Client: An asparagine in one of my target's loops hydrogen-bonds to the backbone of my antibody Fv's CDR-H3. The target is a bacterial HTH cro/C1-type domain-containing protein.

Target: MLFRRIRDLREDKDLNQSAIAGYLGIDQSTYSGYELGKVNVPIEALMKLADFHAVSLDYLTGRTNVKQAYPKE

Starting Fv: VH: EVQLVQSGAEVKKPGESLKISCKGSGYTSTLYYIGWVRQMPGKGLEWMGDIFLYNSRITYSEKFKVQVTISADKSISTAYLQWSSLKASDTAMYYCARNDTEIKDLSPGTLVYWGQGTLVTVSS VL: DIVMTQTPLSLSVTPGQPASISCRSSQSLVEPDGESNLHWYLQKPGQSPQLLIYKVSNRLSGVPDRFSGSGSGTDFTLKISRVEAEDVGVYYCSQYRNNLTTFGQGTKVEIK

Co-folded model of the target and the binder:
């Protein structure tokens, strides 16, 4: 499954893939596979990416155009 | 301009401790790796390990993981390589190197910027 | 650990002639994205290593186009179309996989 905002948010920050892969604690080639839709993205990685980019999971996965996350319980 | 400046040459005796440093400059992010590479006299390059500055995540080569400690202080963009008890066989040139954060599709193992090296001599 | 084997270990070249260096890995270097993290470095006498080629065939900015890389799977080659005096030094291949880097033994290139 392809989540286009993952690449868009990274490019908006002018970061290369190895920077995000390092944040996630994974190989750059695995992260590249996430951006290409060649590797399924684990939910833990999606949560970390949402935290890193300061956006909601729904925004990150394209289910809304609202960036703000719901308040944490 | 990205630069890596290493601490100066060291002459030590077996059994002494040592900590050498690699200070980066010319960039504003900590989202990069600094790796350490050993070169024994007349020998090739050996990767020792690296550290991701942002969160201090360390990966060691199996050969070196019980011999050295890698650490960092991201507030001053500095990585360290440390021995608790030096041996004569630790005599070598030690380089730090880092990946680039702006060239697309690079891996952490792509060592674009290199320090000048720190010569460590261990002799009785 | 993946072992990187370079051949030859030493190469003496007449100026202006081509040179070719082989690098073989003990395992396939093909990653999930279809790329291979196989890189080439040059260490000139008395200097720190410098990156020449990354991901098999990509020249770093400022590297002359007489340097080219190729290969796939386990077999990789660095070619210098016309060796110049400034090309003298030791060439290393490296790989990066599973958060680990390993270097080949190096190939010393000299002008004869």
């Amino acid at each position: 499954m392809l989540f286009r905002r993952i690449r868009d948010l990274r490019e908006d920050k002018d970061l290369n893939q190895s920077a995000i892969a390092g944040y996630l604690g994974i190989d750059q080639s695995t992260y590249s596979g996430y951006e290409l839709g060649k590797v399924n993205v684990p939910i833990e990685a999606l949560m970390k990416l949402a935290d890193f980019h300061a956006v909601s999971l729904d925004y990150l996965t394209g289910r809304t155009n609202v960036k703000q996350a719901y308040p944490k319980e | 301009e990205v630069q890596l400046v290493q601490s100066g040459a060291e002459v030590k005796k077996p059994g002494e401790s040592l900590k050498i440093s690699c200070k980066g400059s010319g960039y504003t992010s900590t989202l990069y790796y600094i790796g350490w590479v050993r070169q024994m006299p007349g020998k090739g390059l050996e990767w020792m390990g690296d550290i991701f500055l942002y969160n201090s995540r360390i990966t060691y080569s199996e050969k070196f993981k019980v011999q050295v400690t890698i650490s960092a202080d991201k507030s001053i963009s500095t990585a360290y390589l440390q021995w608790s008890s030096l041996k004569a066989s630790d005599t070598a040139m030690y380089y730090c190197a880092r990946n680039d954060t702006e060239i697309k599709d690079l891996s952490p193992g792509t060592l674009v910027y290199w320090g000048q090296g720190t010569l460590v001599t261990v002799s009785s | 650990d993946i072992v990187m084997t370079q051949t030859p270990l030493s190469l003496s070249v007449t100026p202006g002639q081509p040179a070719s260096i082989s690098c073989r890995s003990s395992q396939s270097l093909v990653e999930p994205d279809g790329e291979s993290n196989l890189h080439w470095y040059l260490q000139k006498p008395g200097q720190s290593p410098q990156l020449l080629i990354y991901k098999v065939s990509n020249r770093l900015s400022g590297v002359p186009d007489r340097f080219s890389g190729s290969g796939s799977g386990t077999d990789f080659t660095l070619k210098i179309s016309r060796v110049e005096a400034e090309d003298v030094g030791v060439y290393y291949c490296s790989q990066y996989r599973n958060n680990l880097t390993t270097f080949g033994q190096g190939t010393k290139v000299e002008i004869k």

Consultant: That is target N16, numbering sequentially along each chain. All structures and binding effects here are inferred by computation, not observed. Each mutant is compared with the template, the best design so far.

Client: Imagine changing only heavy-chain E102D, where CDR-H3 grazes target N16. How does affinity compare?

Consultant: Predicted affinity is comparable, so the template stays. The shorter acid just brushes target D14 and L15, suggesting a peripheral position.

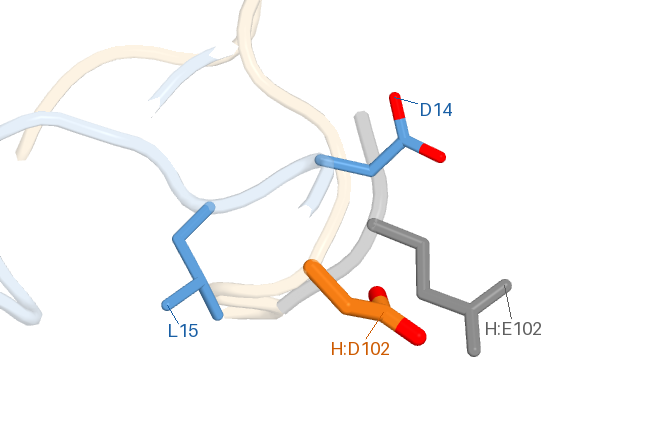
Heavy-chain E102D near target D14 and L15, with the old binder overlaid on the new pose, the old side chain gray, the new orange and target residues blue. Here and below, any dashes link polar atoms that lie close in one sampled model; the text follows the consensus of the predictions, so the two can differ.

Client: Take heavy-chain K104G with light-chain D33E and Y96H. The lysine forms a salt bridge with target E11, the aspartate contacts target S29 and S32, and the tyrosine skims target D27. Does this mutant hold on as well?

Consultant: Just as well, by prediction, and the template stands. Light-chain E33 keeps a hydrogen bond to target S32, light-chain H96 has no lasting contact, and the salt bridge disappears. That bridge seems dispensable, though the changes could offset one another.

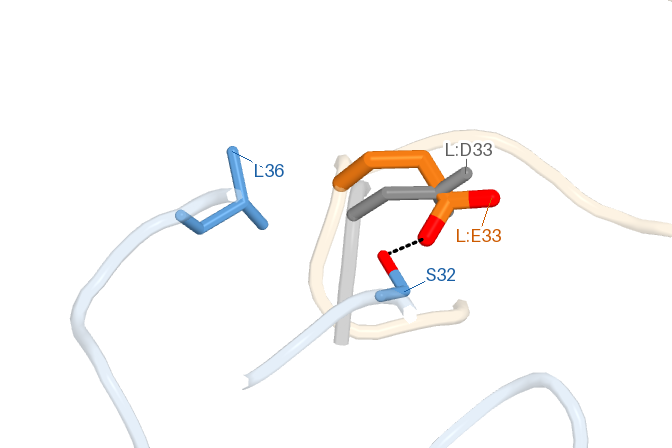
Light-chain D33E beside target S32 and L36, with the old binder overlaid.

Client: Heavy-chain L106 in CDR-H3 lightly touches target N16, S18 and Q28. Does L106F lose affinity?

Consultant: No, it gains predicted affinity and becomes the template. The ring finds no consistent partner, so its contacts don't explain why. Elsewhere, heavy-chain T101 settles against target A19 and light-chain P32 gains a backbone hydrogen bond to target K38, perhaps reflecting a shifted fit.

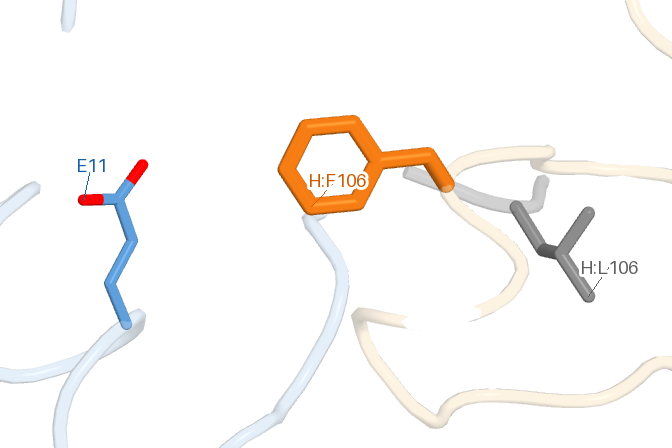
Heavy-chain L106F with target E11, the old binder overlaid.

Client: Judge heavy-chain Y54E, I103H and P108Q together. The tyrosine rests on target Y23, the isoleucine grazes target D14 and N16, and the proline lies against target S18 and Q28. Does binding drop?

Consultant: No, predicted binding climbs, and all three enter the template. Heavy-chain H103 and Q108 make backbone hydrogen bonds to target N16 and Q28 respectively, while heavy-chain E54 has no stable contact. CDR-H3 may sit better, but no single change can take the credit.

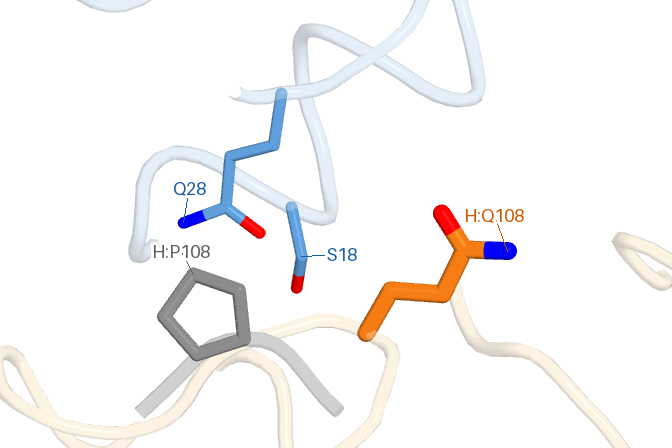
Heavy-chain P108Q beside target S18 and Q28, with the old binder overlaid.

Client: Imagine heavy-chain N99Y, replacing a CDR-H3 asparagine that hydrogen-bonds to target S18. How does affinity compare?

Consultant: Predicted affinity is lower, so the asparagine stays. Tyrosine loses that bond and finds no dependable replacement. A small polar side chain probably suits this helical serine better than a bulky ring.

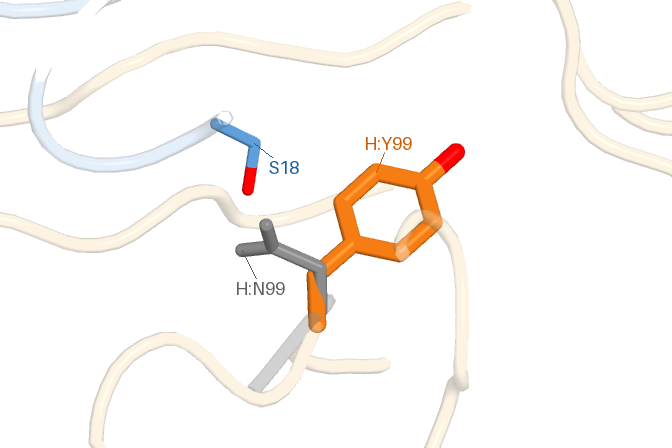
Heavy-chain N99Y near target S18.

Client: Heavy-chain N55 in CDR-H2 hydrogen-bonds to the backbone of target G22. Does N55R hold on as well?

Consultant: No, it is predicted to hold far less well and is set aside. Arginine instead lies against target Y23 and bonds to its backbone. Asparagine's short amide likely matches the distance to the glycine, where a long, charged side chain fits poorly.

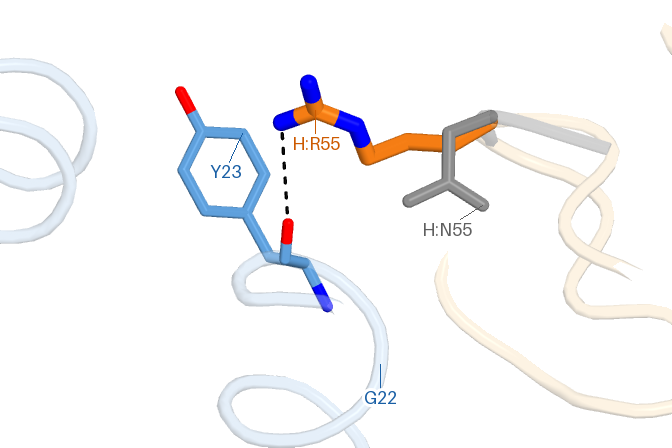
Heavy-chain N55R beside target G22 and Y23.

Client: Light-chain P32 in CDR-L1 rests on target S29 and has that backbone bond to target K38. Does P32G lose affinity?

Consultant: No, computed affinity is preserved, and the template is unchanged. Glycine gives up the packing but keeps the backbone bond, so the proline ring appears unnecessary.

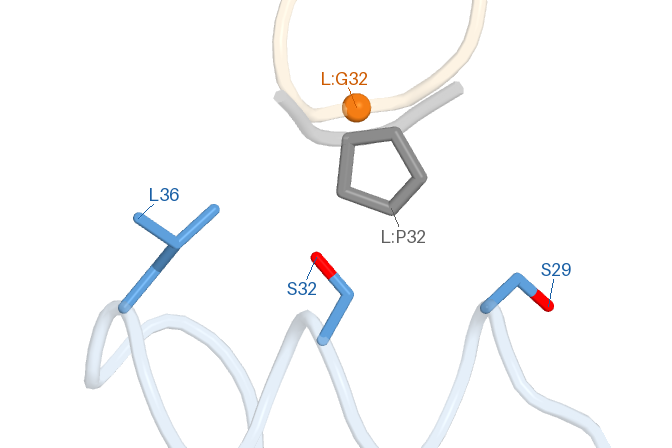
Light-chain P32G near target S29, S32 and L36.

Client: Judge light-chain N98R, where CDR-L3 just brushes target D27. Does binding drop?

Consultant: No, modelled binding holds steady, and the template stays. Arginine also only brushes that aspartate. An opposite charge nearby apparently adds little without a close pairing.

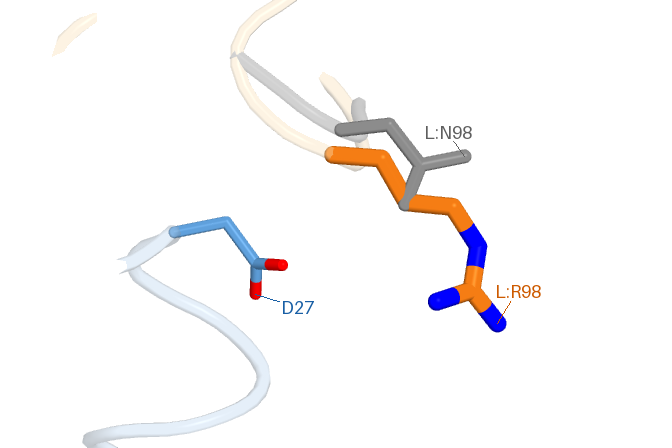
Light-chain N98R near target D27.

Client: Imagine heavy-chain T101L. This CDR-H3 threonine touches target A19 and bonds backbone to backbone with target N16. How does affinity compare?

Consultant: Predicted affinity is far lower, so threonine remains. Leucine keeps those contacts and also presses against target N16 and S18, while heavy-chain F52 loses touch with target Y23. The larger, greasy side chain may crowd a tight, partly polar spot.

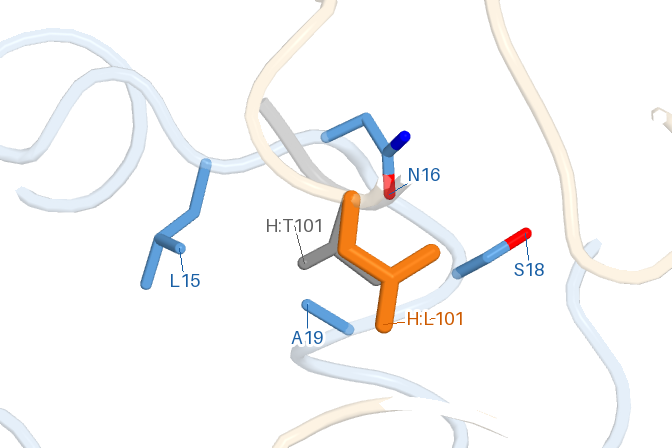
Heavy-chain T101L among target L15, N16, S18 and A19.

Client: Take heavy-chain D100Q, H103K and Q108A. The first two positions make backbone hydrogen bonds to target N16, the third to target Q28. Does this mutant hold on as well?

Consultant: Yes, it is expected to hold just as well, leaving the template as it is. Those bonds all persist, probably because main-chain contacts can tolerate different side chains.

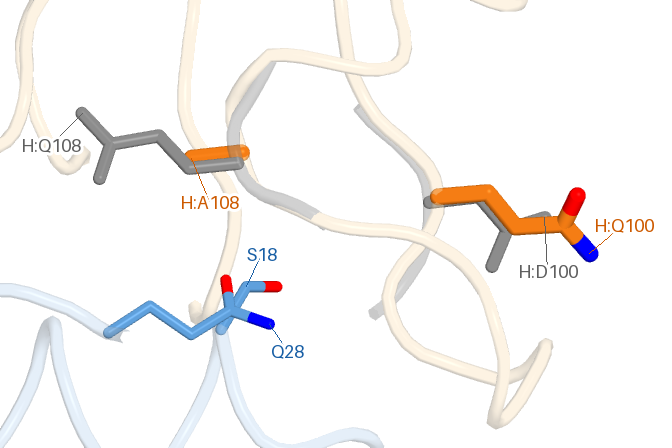
Heavy-chain Q108A and D100Q with target S18 and Q28.

Client: Consider heavy-chain F52T and R57S with light-chain E31Y. The phenylalanine covers target A19, G22 and Y23, the arginine lies on target G25 and bonds to its backbone, and the glutamate hydrogen-bonds to target S29. Is affinity lost?

Consultant: Yes, the predicted loss is large, and none is kept. The mutant cannot be placed reliably on the target, so its contacts are unknown and the blame cannot be divided.

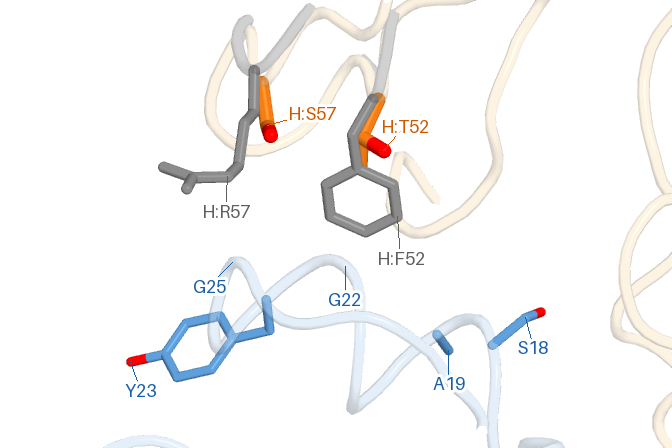
Heavy-chain F52T and R57S, overlaid on the template's pose, with target S18, A19, G22, Y23 and G25.

Client: Judge light-chain P32L, again replacing the proline that contacts target S29 and K38. Does binding drop?

Consultant: No, predicted binding climbs, and leucine joins the template. Like glycine, it keeps the backbone bond to target K38 and loses the packing on target S29, so contacts don't explain the gain. Since glycine is neutral, the benefit presumably comes from leucine's side chain rather than from removing proline.

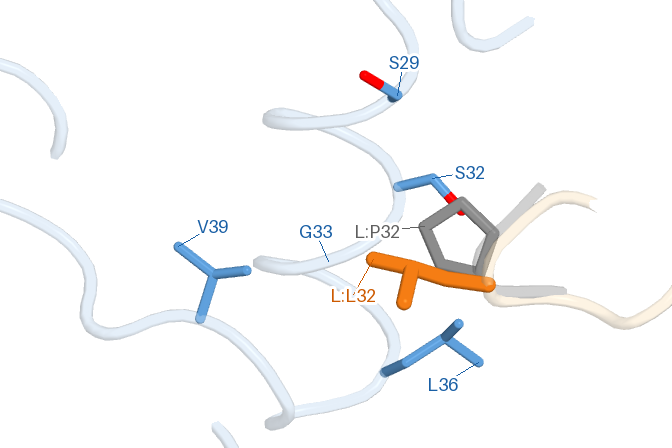
Light-chain P32L near target S29, S32, G33, L36 and V39.

Client: Imagine heavy-chain F52T alone. In this template, that CDR-H2 ring sits on target A19 and G22. How does affinity compare?

Consultant: Computed affinity is far lower, so phenylalanine stays. Threonine reaches target G22 but not A19. Alanine and glycine leave a shallow patch on the helix that a broad ring likely covers better. This change could be enough to explain the earlier combined loss.

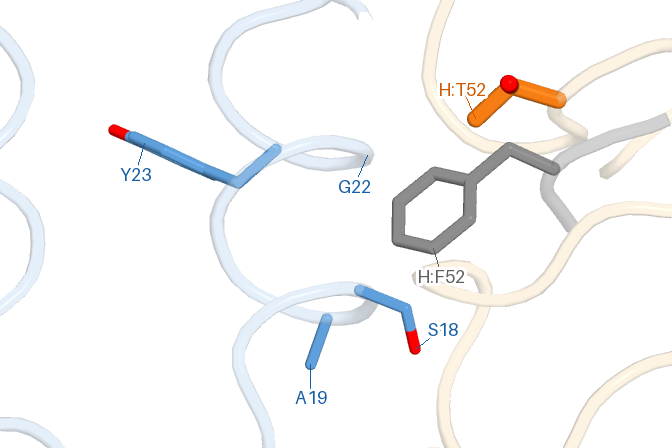
Heavy-chain F52T facing target S18, A19, G22 and Y23.

Client: Take heavy-chain F52Q and T101S with light-chain N99K. The old residues contact target A19 and G22, N16 and A19, and D27, respectively. Does this mutant hold on as well?

Consultant: No, its predicted hold is far weaker, and the template stands. The lysine lies against target I26 and D27. Glutamine still touches target G22 and serine keeps the backbone bond to target N16, but both lose target A19. Removing the ring is a plausible cause, though not isolated here.

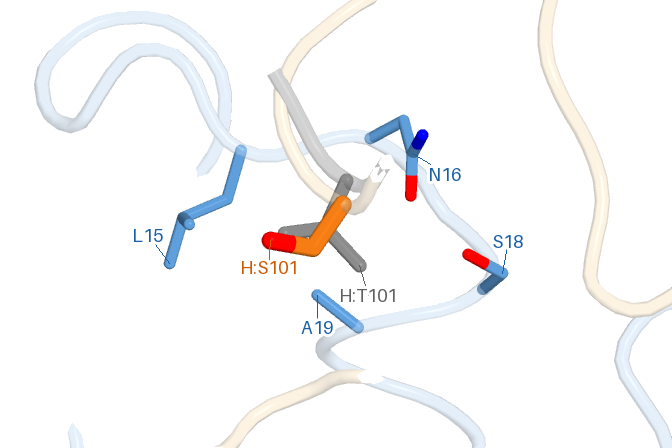
Heavy-chain T101S among target L15, N16, S18 and A19.

Client: Heavy-chain E54 in CDR-H2 has no regular target partner. Does restoring tyrosine with E54Y lose affinity?

Consultant: No, predicted affinity is preserved, and the template keeps glutamate. Tyrosine rests on target Y23 again without evident benefit. The earlier joint gain therefore probably owes more to heavy-chain I103H, P108Q or both.

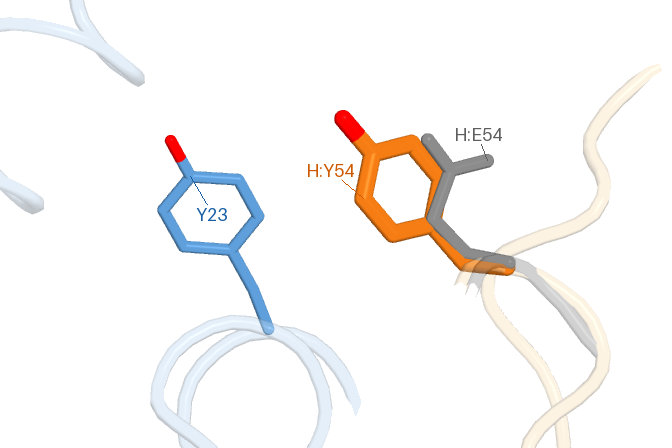
Heavy-chain E54Y beside target Y23.

Client: Which design ranks best overall?

Consultant: The one carrying heavy-chain Y54E, I103H, L106F and P108Q with light-chain P32L. It is predicted to bind far better than the start, with moderate confidence in its modelled interface.

Its sequence: VH: EVQLVQSGAEVKKPGESLKISCKGSGYTSTLYYIGWVRQMPGKGLEWMGDIFLENSRITYSEKFKVQVTISADKSISTAYLQWSSLKASDTAMYYCARNDTEHKDFSQGTLVYWGQGTLVTVSS VL: DIVMTQTPLSLSVTPGQPASISCRSSQSLVELDGESNLHWYLQKPGQSPQLLIYKVSNRLSGVPDRFSGSGSGTDFTLKISRVEAEDVGVYYCSQYRNNLTTFGQGTKVEIK

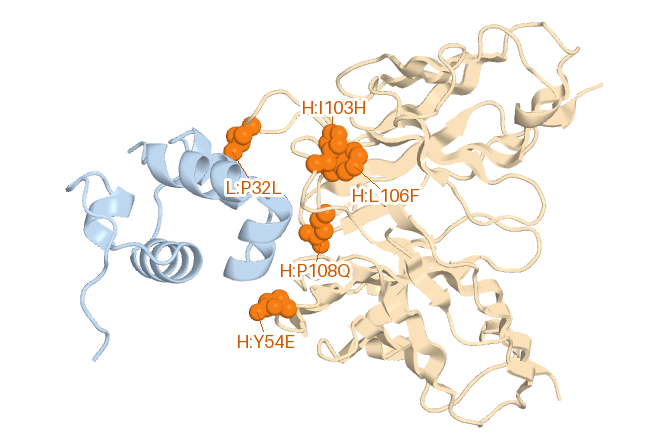
The whole final complex, with the target pale blue, the binder pale orange and side chains differing from the start as orange spheres.

Client: What does this target want from a binder?

Consultant: The predictions favor a close fit from target N16 to G22. On the heavy chain, that means an aromatic ring at 52 over target A19 and G22, short amides at 55 and 99 for the target's G22 backbone and S18, and a compact threonine at 101, with CDR-H3 backbone bonding to target N16. They also favor phenylalanine at heavy-chain 106 and leucine at light-chain 32, for less clear reasons.

Heavy-chain 54 and 102 and light-chain 98 appear tolerant, as do heavy-chain 100, 103 and 108 when changed together with their backbone bonds intact. The predictions argue against removing the ring at heavy-chain 52 or putting bulky side chains at heavy-chain 55, 99 or 101, even where they add contact.